The target was a DUF1491 family protein.

Target sequence: MSEPRVKAGIWVQMALRLGAADGRPGMLLHRGDEDAGGVLVLLRGRMGVVILSQTRDALGRPAWLRATGPDPVDDARADAYVEKQLRFDPDLWVVEFEAPDYLPPFEGTIL

Starting binder sequence: SEEERAEIDRIQSKLALLMRKFFSEHGISFYDYMQEIYEALQKLEAGDLSGLQDLADILKEAAEKSGKVSPEKAEAVFKAALKEALQ

This is the structural model for those sequences.
Amino acid sequence: MSEPRVKAGIWVQMALRLGAADGRPGMLLHRGDEDAGGVLVLLRGRMGVVILSQTRDALGRPAWLRATGPDPVDDARADAYVEKQLRFDPDLWVVEFEAPDYLPPFEGTIL
Amino acid sequence: SEEERAEIDRIQSKLALLMRKFFSEHGISFYDYMQEIYEALQKLEAGDLSGLQDLADILKEAAEKSGKVSPEKAEAVFKAALKEALQ
């Protein structure tokens, strides 16, 4: 049977609202496909940026992968990663949160 | 006005966070209700205060369907948090 899925644009807007209230203000860096676009999340702290990309855990449940590795990277590395991903998939949403603890404002498993 | 809109945005963000925290605390999927919550908040952004009742109704429905918390307690939590958000 069909299951309801939250449209990507709505999910991004709700994530931004949660961040604003949770001390993790966010910024939309690239608008993707409103319905089914994937999402890249940048977490910015004092040591640089960690990028989260969508994936699935071992049980097939939605999860986030630290696509740039566990350690923060500098702006040049983060920008290069995002630019590359957008070249392959221009429908991606890209959103950044100021996150001193490198945790996103939304619920989710980070692998 | 910009000041009035900024206050509305602040309240909307607090309400979104309230809903997420309540759902998480009681093991209820925020994602399953995210569409409805978003629509209620859009009403508030447009000045339609019926959006507040929509949020309360969403909490009560989620509580009732989950069986993990009474709808009455869910409504009480919402009213308390709304009072705090409005200061």

No experiment stands behind the structures or binding outcomes given here; all are computed predictions.

The first mutant had glutamate in place of Tyr31, on the binder's second helix. The tyrosine had rested against target Val6 and Trp11 and hydrogen-bonded to the Val6 backbone. Predicted binding was stronger than that of the starting design, and this mutant became the running best. Glu31 only grazed those two residues, so its own contacts did not explain the gain. Elsewhere, target Arg17 traded contact with binder Leu41 for binder Gln12, and binder Asp32 came near the like charge of target Glu3.

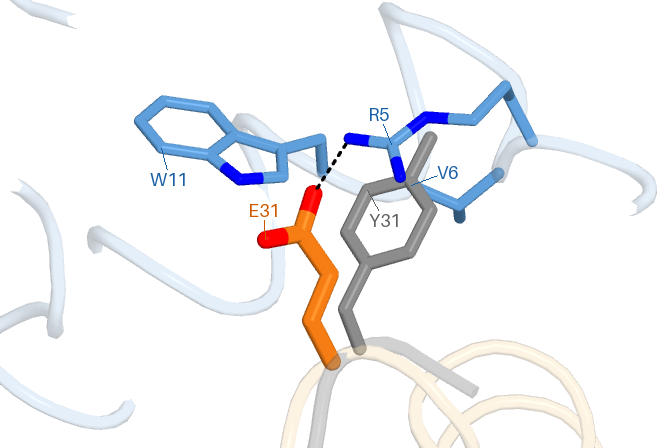
Glutamate (orange) in place of Tyr31 (gray), with target Arg5, Val6 and Trp11 in blue. Dashes in these pictures mark polar contacts in a single prediction; the discussion ignores those that don't recur across predictions.

Valine in place of Tyr38 changed a second-helix residue that had lain against target Ile10, Gln13 and Met14. This variant was expected to bind less tightly than the running best, and Tyr38 stayed. Valine reached Ile10 and Met14 but not Gln13, while Met14 met binder Ile37 instead of Leu41. A short, branched side chain probably could not cover as much of the target helix as a ring.

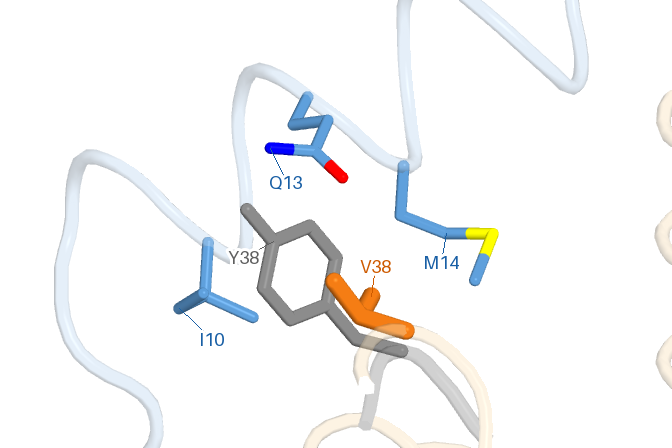
Valine in place of Tyr38, with target Ile10, Gln13 and Met14.

Next came phenylalanine in place of Met34, which sat on the second helix among target Val6, Trp11 and Met14. The substitution seemed to diminish predicted affinity and was dropped. The phenylalanine could not be placed reliably, so its contacts were unknown. A flexible methionine may have fitted this nonpolar patch more easily than a rigid ring.

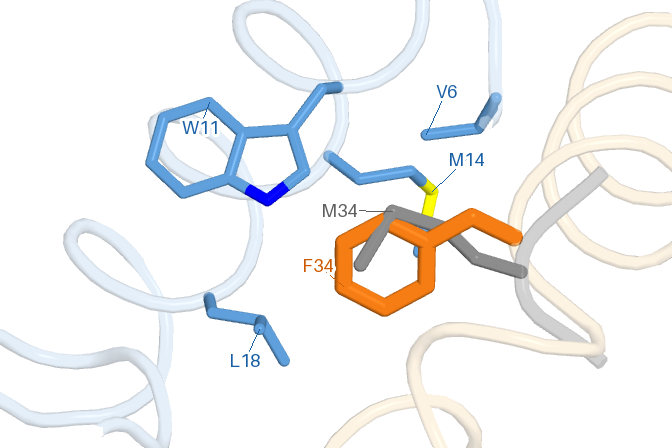
Phenylalanine in place of Met34, with target Val6, Trp11, Met14 and Leu18.

One position along, glutamate was put in place of Gln35, which had only brushed target Val6, Lys7 and Ile10. With glutamate introduced, computed affinity rose, and the substitution was kept. Glu35 settled against Val6 and Ile10 and hydrogen-bonded to the Lys7 backbone. The two side chains are nearly the same size, so the likely advantage was chemical: a carboxylate is a strong acceptor for a backbone NH.

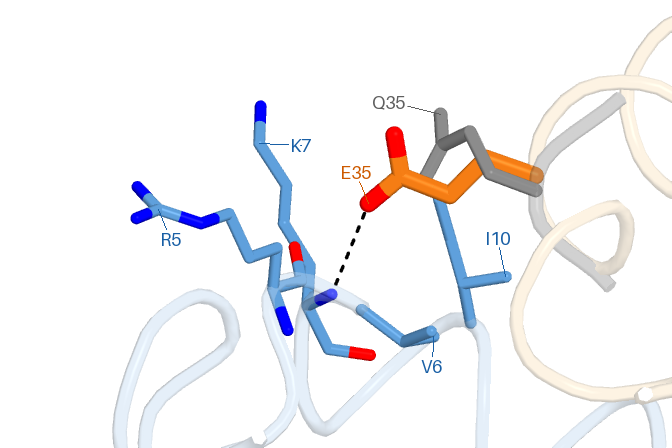
Glutamate in place of Gln35, with target Arg5, Val6, Lys7 and Ile10.

Phenylalanine in place of Leu41 altered a second-helix residue that, in this comparison, touched target Met14 and Arg17. It appeared beneficial to modelled binding and was carried forward. Phe41 had the same two partners, while binder Ser13 shifted from target Ala21 to Arg17. The ring plausibly offered a broader surface to methionine and arginine, both of which associate well with aromatic groups.

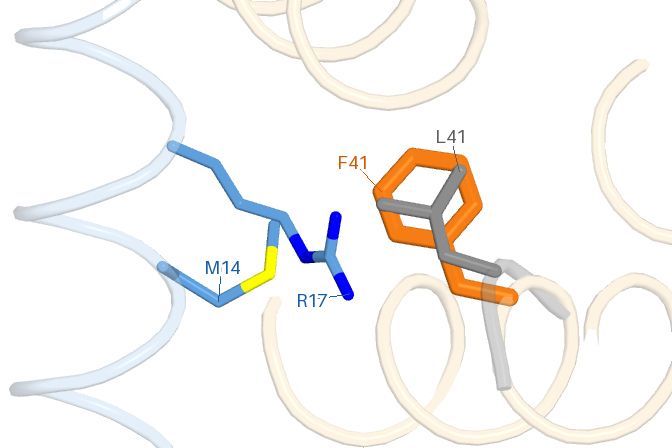
Phenylalanine in place of Leu41, with target Met14 and Arg17.

The next mutant carried valine in place of Glu35, the residue that touched target Val6 and Ile10 and bonded to the Lys7 backbone. Its predicted binding was far weaker than that of the running best, so Glu35 remained. Valine made only faint contact with Val6 and Ile10. Although those neighbors are nonpolar, the site apparently depended on reach and a hydrogen-bond acceptor, and the valine side chain supplied neither.

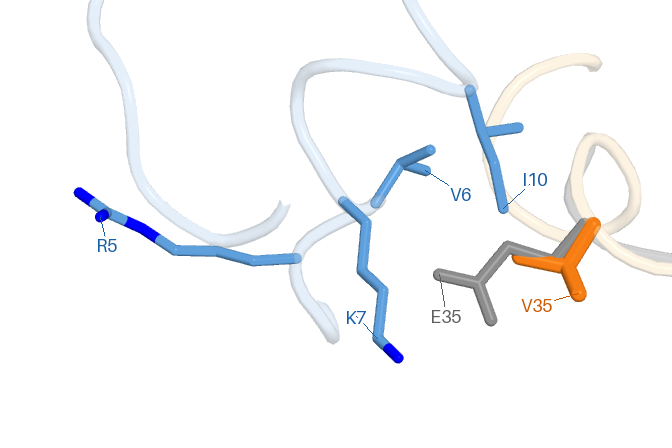
Valine in place of Glu35, with target Arg5, Val6, Lys7 and Ile10.

On the binder's first helix, arginine was put in place of Leu17, which had leaned on target Ala21 and Asp22. The variant was expected to bind much less tightly than the running best and was discarded. No dependable arrangement emerged for the arginine, leaving no contacts to explain the loss. The nearby aspartate was evidently not enough to make a long, positive side chain favorable.

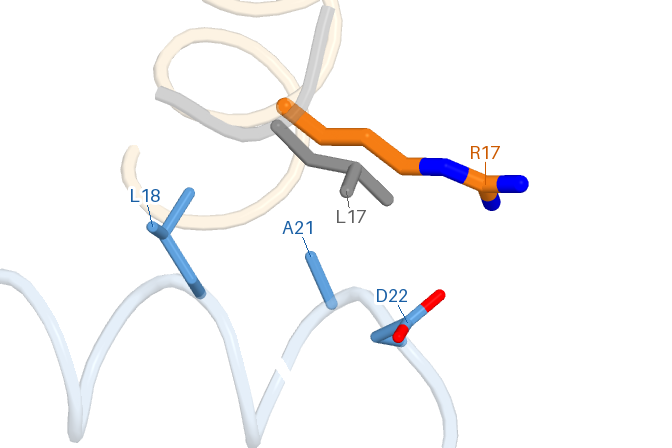
Arginine in place of Leu17, with target Leu18, Ala21 and Asp22.

A helical turn away came glutamine in place of Arg20. The arginine had touched target Leu18 and Glu107 and hydrogen-bonded to the backbone of target Pro105. Glutamine seemed to enhance predicted affinity and joined the running best. It preserved those interactions and added a hydrogen bond to the Glu107 backbone, suggesting that an amide, both donor and acceptor, suited this loop. Meanwhile binder Glu31 gained contact with target Trp11, binder Ser24 lost its hydrogen bond to Glu107, and binder Tyr38 parted from target Met14.

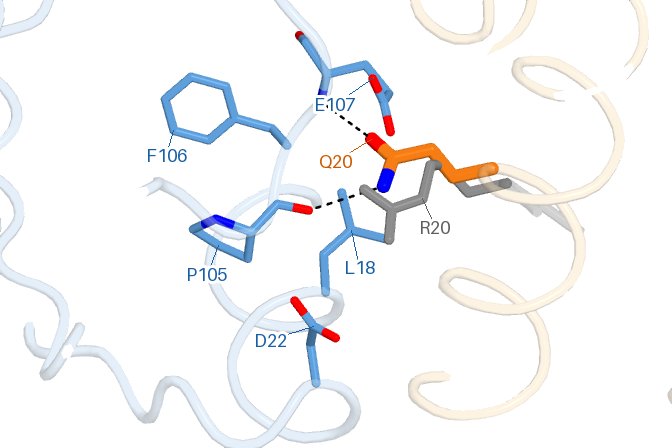
Glutamine in place of Arg20, with target Leu18, Asp22, Pro105, Phe106 and Glu107.

Tyrosine in place of Glu31 restored the starting residue at a position where glutamate by then both touched and hydrogen-bonded to target Trp11. With tyrosine introduced, computed affinity held about steady, and Glu31 was retained. The ring contacted target Arg5, Val6 and Trp11 and bonded to the Val6 backbone, and binder Tyr38 regained target Met14. The two residues seemed to offer comparable alternatives here, so glutamate's earlier advantage may have depended on the rest of the sequence.

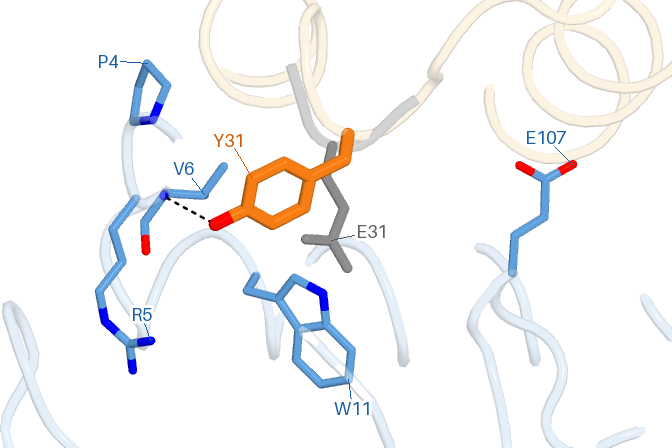
Tyrosine in place of Glu31, with target Pro4, Arg5, Val6, Trp11 and Glu107.

Aspartate in place of Glu35 shortened the side chain that lay against target Val6 and Ile10 and bonded to the Lys7 backbone. The substitution appeared detrimental to modelled binding and was not kept. Asp35 merely skimmed all three residues, and the hydrogen bond was gone. Since the charge was unchanged, glutamate's extra methylene was probably what brought the carboxylate within range.

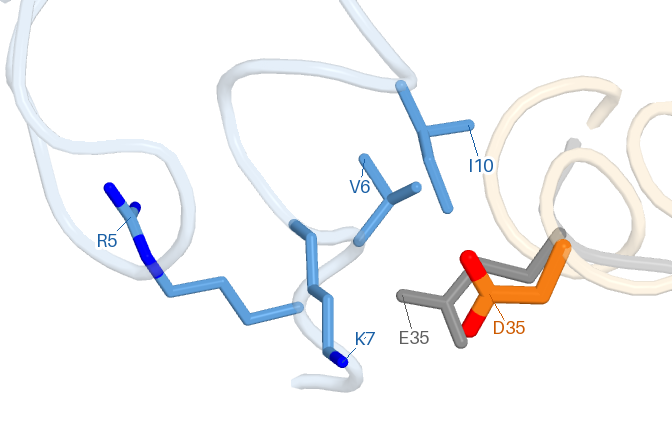
Aspartate in place of Glu35, with target Arg5, Val6, Lys7 and Ile10.

Another mutant had arginine in place of Ser13, a first-helix residue in contact with target Arg17. Its predicted binding was much weaker than that of the running best, and Ser13 stayed. The new arginine touched target Arg17 and Ala20, while binder Gln12 no longer rested against Arg17. Repulsion between the two arginines, crowding by the larger side chain, or both could have accounted for the loss.

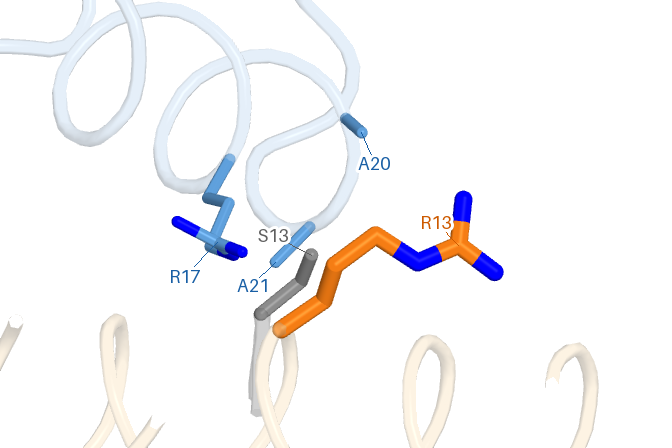
Arginine in place of Ser13, with target Arg17, Ala20 and Ala21.

Tyrosine in place of Phe30 added a hydroxyl to a second-helix ring that sat against target Met14. This variant was expected to bind far less tightly than the running best and was set aside. Tyr30 scarcely reached target Met14 and Leu18, although binder Tyr38 gained contact with Met14 and binder Ser13 bonded to the backbone of target Arg17. Burying a hydroxyl without a partner is costly, and that may have pushed the ring off this nonpolar surface.

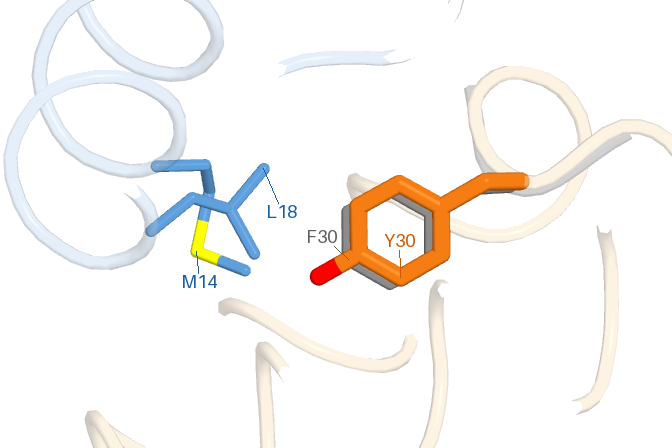
Tyrosine in place of Phe30, with target Met14 and Leu18.

Phenylalanine was then put in place of Gln20, which touched target Leu18 and Glu107 and bonded to the backbone at Pro105 and Glu107. With the ring introduced, computed affinity fell, so Gln20 remained. Phe20 lay against target Leu18, Phe106 and Glu107 but made no hydrogen bonds to them. Added nonpolar contact apparently did not repay the loss of the backbone bonds.

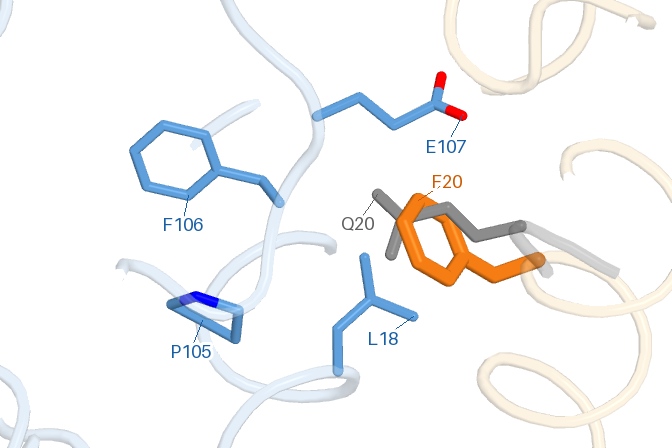
Phenylalanine in place of Gln20, with target Leu18, Pro105, Phe106 and Glu107.

Valine in place of Gln20 changed the same link to target Leu18, Pro105 and Glu107. It seemed to diminish predicted affinity sharply and was rejected. Val20 reached only Leu18. Binder Leu17 lost target Leu18 and Asp22, and binder Ser13 moved from target Arg17 to Ala21, while binder Ala16 met Arg17 and binder Ser24 bonded to Glu107. Valine lacked both the amide of glutamine and the reach of phenylalanine, which probably explained the larger loss.

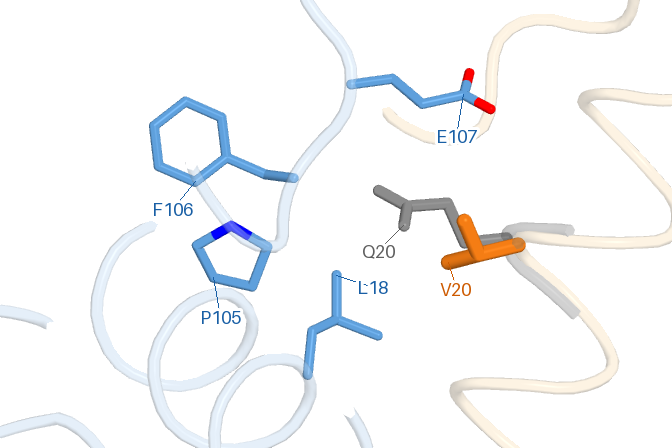
Valine in place of Gln20, with target Leu18, Pro105, Phe106 and Glu107.

Phenylalanine in place of Tyr38 removed the hydroxyl from a ring then touching target Ile10 and Gln13. The substitution appeared inconsequential for modelled binding, and the running best kept its tyrosine. Phe38 touched the same residues. Taken with the valine result at this position, that suggested the ring mattered and the hydroxyl contributed little.

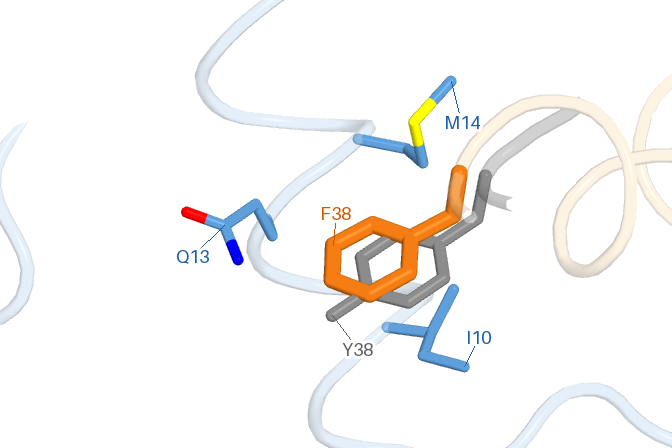
Phenylalanine in place of Tyr38, with target Ile10, Gln13 and Met14.

Valine in place of Glu35 came up again, this time in a binder carrying Gln20. The glutamate still contacted target Val6 and Ile10 and bonded to the Lys7 backbone. The mutant's predicted binding was weaker than that of the running best, which stood unchanged. Val35 only grazed Ile10; binder Glu31 also stopped resting against target Trp11, and binder Ser13 bonded to the backbone of target Arg17. Short reach and the missing bond to Lys7 were again the likely causes.

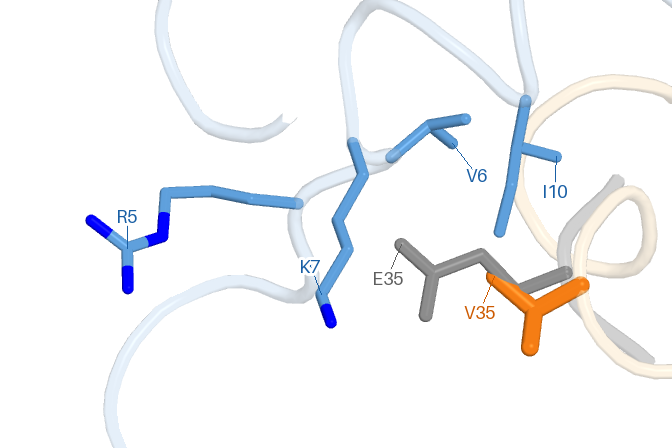
Valine in place of Glu35, with target Arg5, Val6, Lys7 and Ile10.

Leucine in place of Gln12 altered a first-helix residue that both touched and hydrogen-bonded to target Arg17. The variant was expected to bind more tightly than the running best and replaced it. Leu12 stayed against Arg17 without the hydrogen bond, and binder Ile37 lost contact with target Met14, so the contacts alone did not explain the gain. Leucine may have suited the nonpolar stem of the arginine, and an exposed hydrogen bond is often worth little because water competes for it.

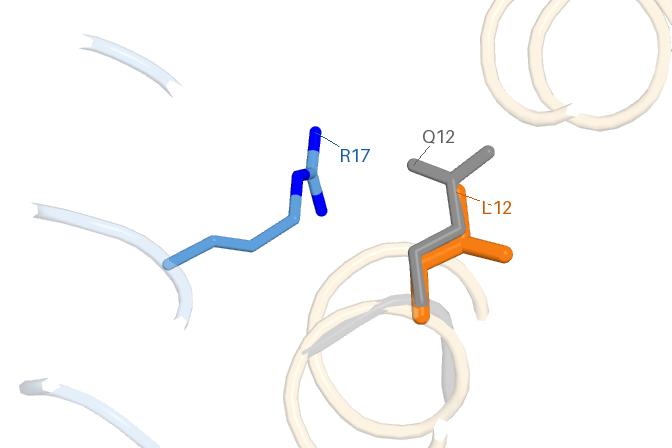
Leucine in place of Gln12, with target Arg17.

Isoleucine was put in place of Lys14, a first-helix residue with only a glancing contact to target Ala21. It seemed to leave predicted affinity intact and was not adopted. Ile14 was equally marginal to Ala21, though binder Ile37 regained target Met14. The position probably lay too near the edge of the interface for the change to matter.

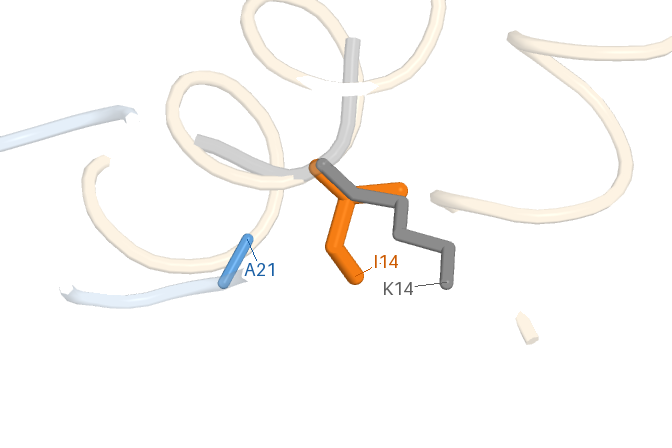
Isoleucine in place of Lys14, with target Ala21.

The best design overall carried leucine in place of Gln12, glutamine in place of Arg20, glutamate in place of both Tyr31 and Gln35, and phenylalanine in place of Leu41. It was predicted to bind far better than the start, and its interface was modelled with confidence.

Final binder sequence: SEEERAEIDRILSKLALLMQKFFSEHGISFEDYMEEIYEAFQKLEAGDLSGLQDLADILKEAAEKSGKVSPEKAEAVFKAALKEALQ

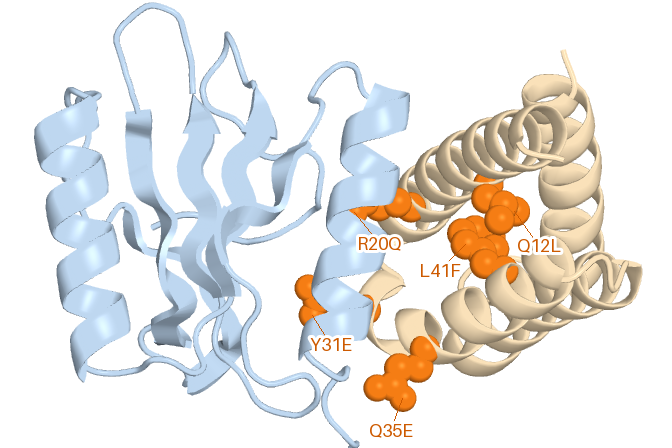
The whole final complex, with the target pale blue, the binder pale orange and the side chains that differ from the start as orange spheres.

The predictions favored a binder that covered the target helix from Ile10 to Asp22 with mostly nonpolar side chains. Around target Met14, that meant phenylalanine at binder positions 30 and 41, flexible methionine at 34, and either tyrosine or phenylalanine at 38. Binder Leu17 covered target Leu18, Ala21 and Asp22. Target Arg17 was best flanked by binder Leu12, Phe41 and the small Ser13; it also formed salt bridges with binder Asp9 and Glu45, though neither was varied.

At the target's loops, the predictions favored polar side chains able to reach the backbone: glutamate at binder position 35 for target Lys7, and glutamine at 20 for target Pro105 and Glu107. Binder position 14 tolerated lysine or isoleucine, and position 31 accepted glutamate or tyrosine once other substitutions were present. The choices to avoid, by predicted binding, were arginine at binder positions 13 or 17, a hydroxyl on the ring at 30, phenylalanine at 34, a nonpolar residue at 20, and a shortened side chain at 35 or 38.